Q: The target is the helix-hairpin-helix DNA-binding motif class 1 domain-containing protein from Balneolaceae, possibly just one domain of it.

Target sequence: MEVPKETASETEAEEVEPVSDIININTASLQQLQKLDGIGPAYAQRILDYREANDGFDSIDELVNVKGIGEKRLENIRPYIKLED

Starting antibody Fv, with heavy (HC) and light (LC) chains each numbered sequentially: VH: QVQLVQSGAEVKKPGASVKVSCKASGYTVTVYTMHWVRQAPGQRLEWMGWIILNDGHARYSQKFQDRVTITRDTSTTTAYMELSSLRSEDTAVYYCALITNDYDTTTLSIWGQGTMVTVSS VL: DIVMTQSPDSLAVSLGERATINCKSSQSLLYKSSGQNALAWYQQKPGQPPNLLIYWASTLMSGVPDRFSGSGSGTDFTLTISSLQAEDVAVYYCHQSYKTPYTFGGGTKVEIK

Folding the sequences together gives this model.
């Protein structure tokens, strides 16, 4: 007997949820990046600017090179981000 | 304060390799990106690459990518730069440098003392 | 690669007089989001590592005398020493951290006239 509540189908009505979806920081839009806790419009734009200037991120820890993203902010978002699909 | 102390001067023959160390001391080094920059006598500074001390991921200037390897040892807070297939034009002072987040800067604020590498026959 | 061009290559200035050093980048160093320019100025004395003076084009590093100032935006930047002191004899470099490979200017040697 299948339990529908454990499936991704419960989230399909909302399309994208920050907690249930892992955000690819190399392809995410400004809007998608802002779903990350502690990442508002300014930080999201800085992530996009860094991504353009450095041809993307090669590791998640590279986010510490983005102005205002230090150890604390990085650790808060680490579970919700990835580099590749 | 964070300080960077580099290994001593080296004299090498063409074709050899050199490995320069840079030891960081201080209270907050694990989140820093360590850069390597060299300066040949009378020439401008030349960026070689960086490493993220926390995870060991490195990026290199395309000019050096085939010959340079940057590594680190988190247990001793030490970064290493190894340059292979040395030529006379690699004669330079090699510096390590850090960006610190304490001042919210994107520039290299703390520098090692430099390591002179001389390549001659 | 972003080319950084400094002028002049050398500059002789009398004690107490103004020294002006120019730096031009081959493309804009201005980040859209922050409005900051990824441009720094370094001082280097013989046998010493570079010493950071100014970052974000115009922000003075802590402990640097206020006779040093930086200005400019986009592609054109200036370092000014308002009243040259003996200890300011050095080579000065501009540096971009906008895009890898990060690059330095050719340097400007400042001497006492």
């Amino acid at each position: 007997m299948e339990v529908p509540k454990e499936t991704a189908s419960e989230t399909e009505a909302e399309e994208v949820e920050p907690v249930s979806d892992i955000i690819n920081i190399n392809t995410a839009s400004l809007q998608q990046l802002q779903k990350l806790d502690g990442i508002g419009p300014a930080y999201a734009q800085r992530i996009l600017d860094y991504r353009e200037a450095n041809d993307g991120f090669d590791s998640i820890d590279e986010l510490v090179n983005v102005k205002g993203i230090g150890e604390k902010r990085l650790e808060n978002i680490r579970p919700y981000i990835k580099l590749e699909d | 304060q964070v300080q960077l102390v580099q290994s001593g001067a080296e004299v090498k023959k063409p074709g050899a390799s050199v490995k320069v160390s840079c030891k960081a001391s201080g209270y907050t080094v694990t989140v820093y990106t360590m850069h390597w920059v060299r300066q040949a006598p009378g020439q401008r500074l030349e960026w070689m690459g960086w490493i993220i001390l926390n995870d060991g991921h490195a990026r290199y200037s395309q000019k050096f990518q085939d010959r340079v390897t940057i590594t680190r040892d988190t247990s001793t807070t030490t970064a290493y730069m190894e340059l292979s297939s040395l030529r006379s034009e690699d004669t330079a002072v090699y510096y390590c440098a850090l960006i610190t987040n304490d001042y919210d800067t994107t520039t290299l604020s703390i520098w090692g003392q430099g390591t002179m590498v001389t390549v001659s026959s | 690669d972003i080319v950084m061009t400094q002028s002049p290559d050398s500059l002789a200035v009398s004690l107490g007089e103004r020294a002006t050093i120019n730096c031009k980048s081959s493309q804009s160093l201005l980040y859209k989001s922050s409005g900051q320019n990824a441009l720094a100025w370094y001082q280097q004395k013989p046998g010493q590592p570079p010493n950071l003076l100014i970052y974000w084009a115009s922000t003075l590093m802590s402990g640097v005398p206020d006779r040093f100032s930086g200005s400019g935006s986009g592609t054109d930047f200036t370092l000014t020493i308002s009243s040259l002191q003996a200890e300011d004899v050095a080579v000065y470099y501009c540096h971009q951290s906008y895009k890898t490979p990060y690059t330095f200017g050719g340097g400007t040697k400042v001497e006492i006239k």

A: All structures and binding effects here are computed, and none of the binders has been made or measured.

Q: What does HC Ile52Gln/Asp104Asn do?

A: The calculation strongly disfavors it. In the parent, CDR-H2 Ile52 lies against target Asp61 and Glu62, while CDR-H3 Asp104 rests on target Lys67 and hydrogen-bonds to the Gly68 backbone. The mutant has no reliable pose. Losing either the nonpolar packing or the negative charge beside Lys67 could be responsible.

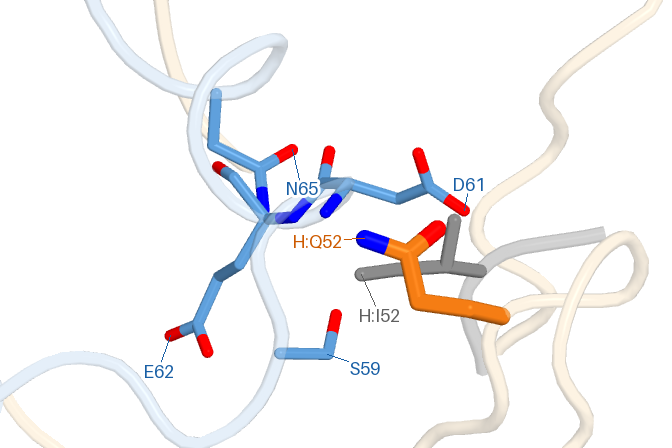
HC Ile52Gln near target Asp61 and Glu62, with the old side chain gray, the new one orange and target residues blue. Each close-up shows one of several predicted models, with close polar atoms joined by dashes; the description keeps to bonds found in a majority of the models.

Q: And LC Tyr98Arg, in CDR-L3?

A: It is predicted to bind far worse. Tyr98 only grazes target Ala53 and Asn54, yet with arginine no dependable complex emerges. So light a contact does not explain this; the ring may help shape the loop.

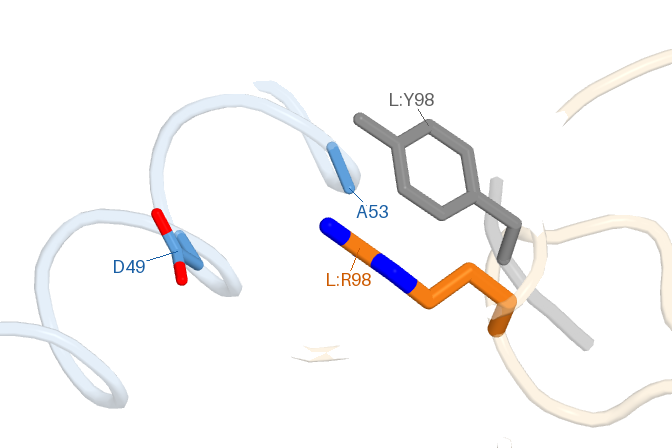
LC Tyr98Arg beside target Asp49 and Ala53.

Q: How does HC Ile52Arg/Asn54Arg with LC Ser33Thr fare?

A: It ranks far lower. Along with the Ile52 packing, the edits disturb HC Asn54, which hydrogen-bonds to target Asp61, and LC Ser33, which meets target Gln45 and hydrogen-bonds to Asp49. The new pose is too uncertain to read. Arginines might seem suited to an acidic patch, but may be too long here.

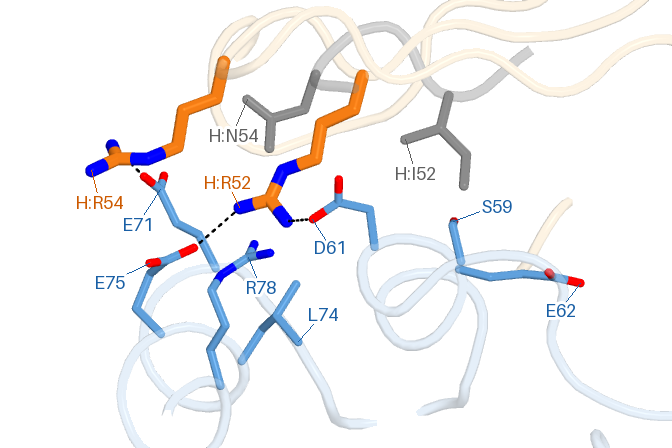
HC Ile52Arg/Asn54Arg near target Asp61, Glu62 and Glu71.

Q: What about LC Tyr31Trp, in CDR-L1?

A: It is predicted to be harmless, with no clear gain. The larger ring lies on target Asp49 as tyrosine does. Elsewhere, LC Gln36 reaches target Lys67 and HC Asp55 stops packing against target Asp61. The parent stays.

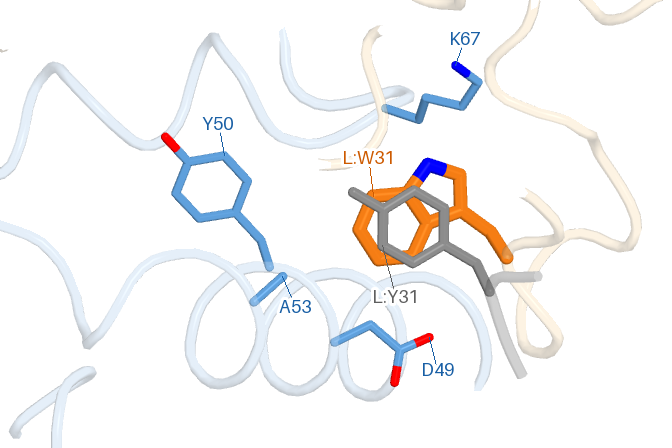
LC Tyr31Trp with target Asp49, Tyr50, Ala53 and Lys67.

Q: What comes of HC Asp55Asn with LC Tyr31Leu?

A: The mutant ranks about level with the parent, in a shifted pose. Asn55 removes a like-charge pairing with target Asp61 but loses the hydrogen bond to target Ser59. Leu31 sits on target Glu52 and Ala53 instead of Asp49. HC His57 gains a hydrogen bond to target Glu62, while HC Asn54 loses its bond to Asp61. These trades may cancel, and neither edit is kept.

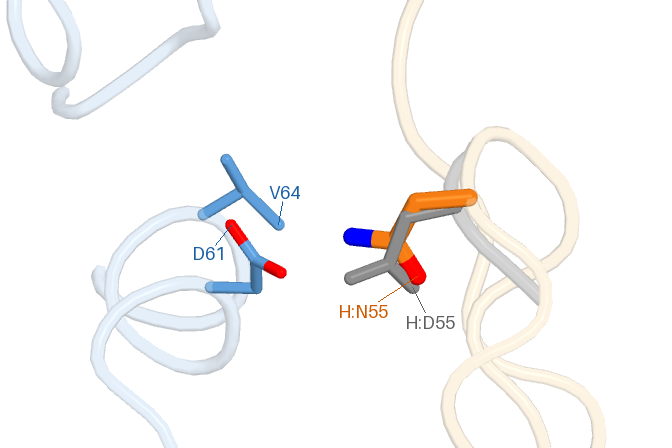
HC Asp55Asn near target Asp61 and Val64, with the old binder laid onto the new pose.

Q: And HC Ile99Lys with LC Lys32Ser?

A: This pair is favored by the calculation and becomes the parent. In CDR-H3, Ile99 has no lasting target contact and Lys99 just brushes target Asn65. LC residue 32 skims target Asp49 both before and after. The contacts do not account for the gain, and neither edit can be credited alone.

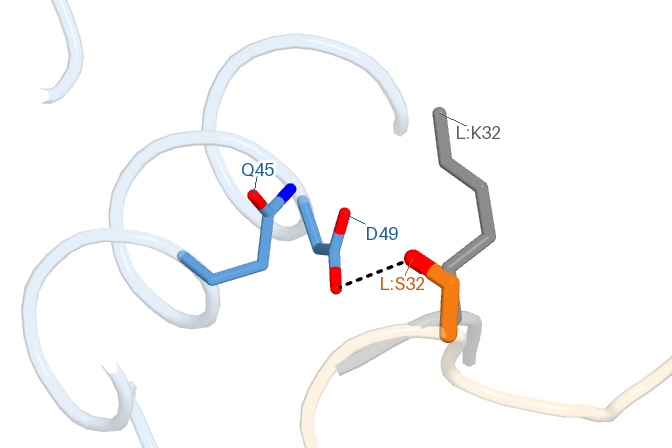
LC Lys32Ser near target Gln45 and Asp49.

Q: How does HC Thr33Ile/Asn54Leu compare?

A: It is predicted to bind worse. CDR-H1 Thr33 hydrogen-bonds to target Asn65, whereas isoleucine leans on Val64. Leu54 cannot keep the hydrogen bond to target Asp61 and hardly meets it or Arg78. HC Lys99 gains a bond to the target Val64 backbone, but that apparently does not repay the lost polar contacts.

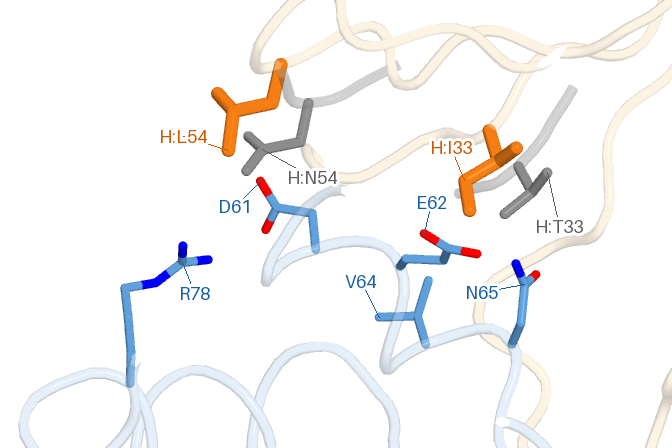
HC Thr33Ile/Asn54Leu with target Asp61, Val64, Asn65 and Arg78.

Q: What happens with HC Trp50Gly/Lys99Arg and LC Tyr31Phe?

A: The calculation disfavors the combination. Glycine gives up the packing of CDR-H2 Trp50 on target Glu62. Arg99 only brushes target Tyr50 and Asn65, while Phe31 spreads over target Asp49, Glu52 and Ala53. Removing the large tryptophan is a plausible cause, though it is not isolated.

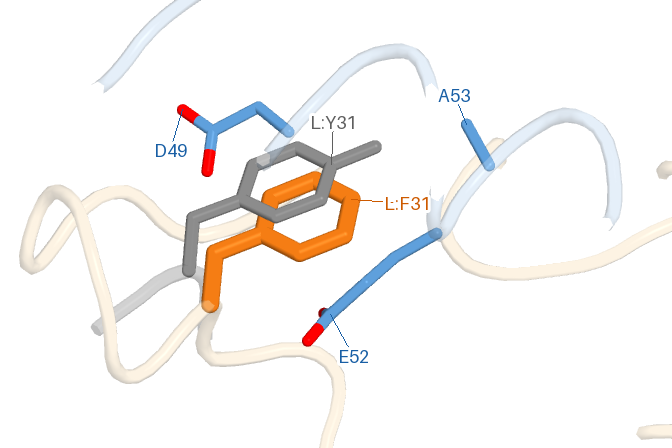
LC Tyr31Phe with target Asp49, Glu52 and Ala53, the old binder laid onto the new pose.

Q: And HC Val29Phe/Thr33Lys with LC Ser33Gly?

A: That ranks far lower. In the parent, Val29 is at the fringe near target Glu71, Thr33 hydrogen-bonds to target Asn65, and Ser33 holds target Asp49 through side chain and backbone. The mutant's placement is unreliable. Lost hydroxyl groups or added bulk in CDR-H1 could each contribute.

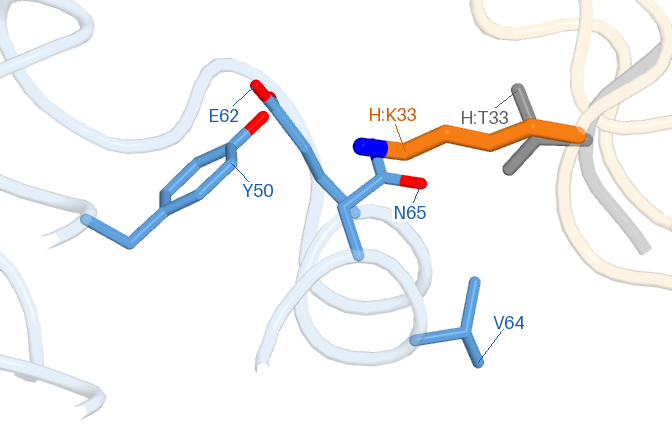
HC Thr33Lys near target Glu62, Val64 and Asn65, with the mutant laid onto the parent's pose.

Q: What does LC Tyr31Trp/Ser34Asp/Thr100Val do?

A: It is predicted to bind better, and all three edits enter the parent. Trp31 covers target Ala53 as well as Asp49. Ser34 has no stable contact, but Asp34 forms a salt bridge with target Lys67. Where Thr100 grazes target Asn54, Val100 hydrogen-bonds to it through its backbone. Since Tyr31Trp alone was neutral earlier, the other edits or the combination probably matter.

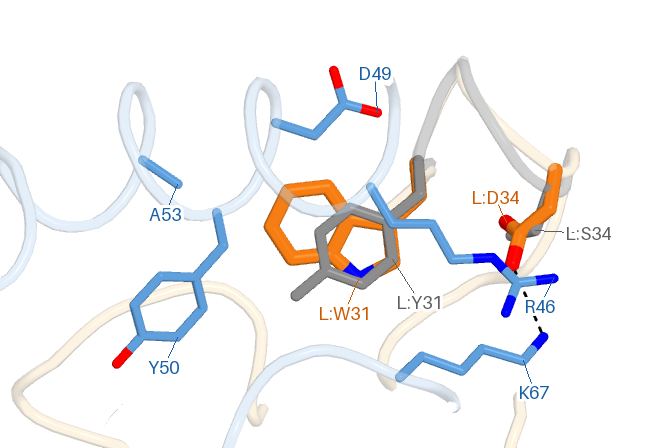
LC Tyr31Trp/Ser34Asp with target Arg46, Asp49, Ala53 and Lys67.

Q: How about HC Asn54Glu with LC Tyr98Trp/Lys99Thr?

A: The set is predicted to be harmful. Glu54 loses the hydrogen bond to target Asp61 and brings a like charge near it. Trp98 makes only glancing contact with target Ala53, where tyrosine packs. Thr99 trades packing on Ala53 for a hydrogen bond to its backbone. Any of these could carry the cost.

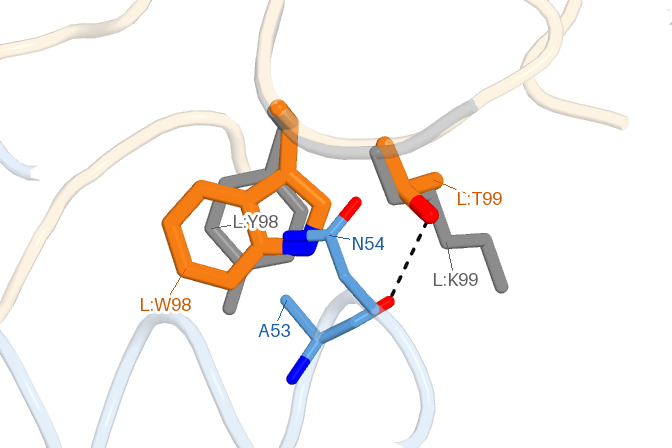
LC Tyr98Trp/Lys99Thr beside target Ala53 and Asn54.

Q: And LC Trp31Arg by itself?

A: It is predicted to bind much worse. Tryptophan covers target Asp49 and Ala53, but arginine finds no lasting partner, despite the nearby acid. CDR-H3 contacts change too: Thr105 meets target Asn65 and Val66, and Thr106 leaves Lys67. Position 31 seems to need a packing surface more than a complementary charge.

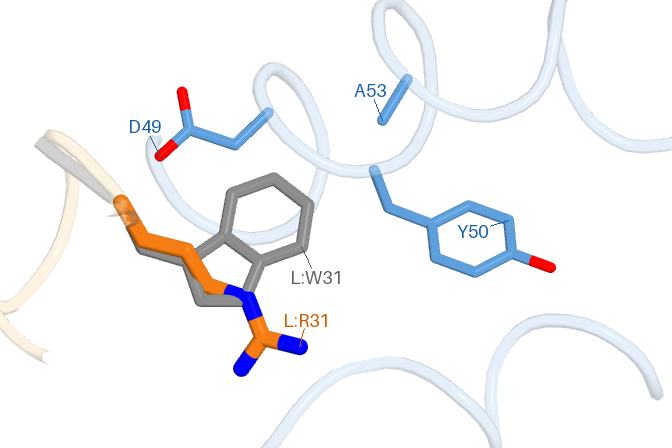
LC Trp31Arg near target Asp49, Tyr50 and Ala53.

Q: What is the effect of HC Arg59Asn, in CDR-H2?

A: The mutant ranks lower. Arg59 forms salt bridges with target Asp58 and Glu62 and hydrogen-bonds to the backbone of target Asn54 and Gly56. Short, neutral asparagine keeps none of this, suggesting that reach and charge both count. New packing of LC Trp31 on target Tyr50 does not make up for it.

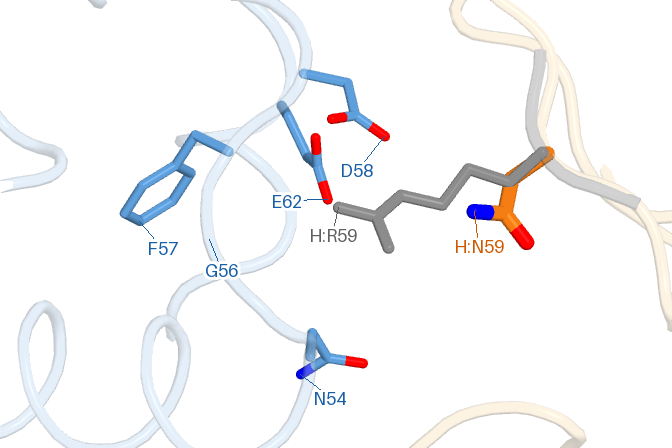
HC Arg59Asn with target Asn54, Gly56, Asp58 and Glu62.

Q: And LC Lys99Tyr?

A: It is disfavored by the calculation. Lysine and tyrosine both rest on target Ala53, so the contacts leave the result unexplained. Positive charge may be useful near this largely acidic surface.

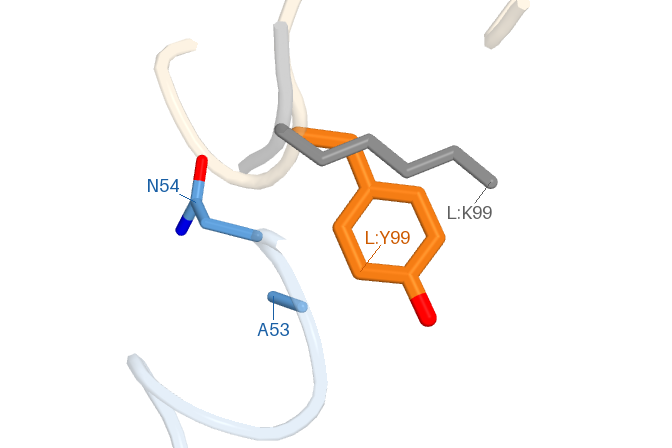
LC Lys99Tyr beside target Ala53 and Asn54.

Q: What about HC Thr106Met, in CDR-H3?

A: It is predicted to be helpful and is kept. Threonine packs only on target Lys67, whereas methionine extends along Asn65, Val66 and Lys67. Its long, flexible side chain probably fits this stretch more closely. LC Trp31 also gains packing on target Tyr50, and the LC Tyr98 backbone hydrogen-bonds to target Asn54.

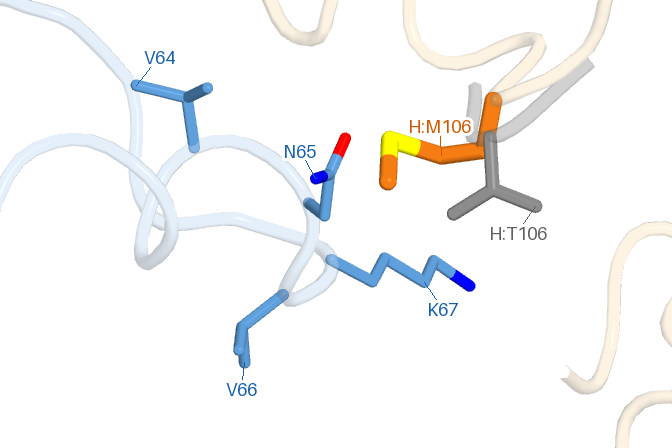
HC Thr106Met with target Val64, Asn65, Val66 and Lys67.

Q: Which design is best overall?

A: That last mutant, carrying HC Ile99Lys/Thr106Met and LC Tyr31Trp/Lys32Ser/Ser34Asp/Thr100Val. It is predicted to bind far better than the start, with moderate confidence in the modelled interface.

Final sequence: VH: QVQLVQSGAEVKKPGASVKVSCKASGYTVTVYTMHWVRQAPGQRLEWMGWIILNDGHARYSQKFQDRVTITRDTSTTTAYMELSSLRSEDTAVYYCALKTNDYDTMTLSIWGQGTMVTVSS VL: DIVMTQSPDSLAVSLGERATINCKSSQSLLWSSDGQNALAWYQQKPGQPPNLLIYWASTLMSGVPDRFSGSGSGTDFTLTISSLQAEDVAVYYCHQSYKVPYTFGGGTKVEIK

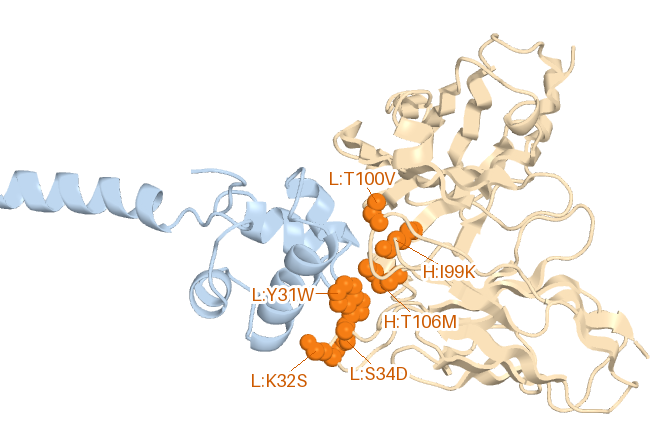
The final complex, with the target pale blue, the binder pale orange and side chains that differ from the start as orange spheres.

Q: So what does this target want from a binder?

A: At the target's acidic Asp58, Asp61 and Glu62, the predictions favor a long cation at HC Arg59, packing from HC Trp50 and Ile52, and a neutral hydrogen-bonding group at HC Asn54. Only Arg59 is probed alone, so the others are less certain.

On the target helix around Asp49 and Ala53, they favor a broad, uncharged side chain such as LC Trp31, small polar residues at LC Ser32 and Ser33, and retention of LC Tyr98 and Lys99. Target Asn54 takes hydrogen bonds from the CDR-L3 backbone.

Around target Lys67, the favored design pairs flexible nonpolar packing from HC Met106 with an acid, LC Asp34, which also reaches target Arg46. HC Asn101 hydrogen-bonds to the target backbone at Val64, Val66, Gly68 and Ile69, while HC Thr30 and Val31 meet Glu71, though these three are never varied.

The predictions argue against adding arginine simply because the target is acidic, especially at LC 31 or 98. They also caution against giving up the hydrogen bonds of HC Thr33, HC Asn54 or LC Ser33, although that evidence comes only from combined edits.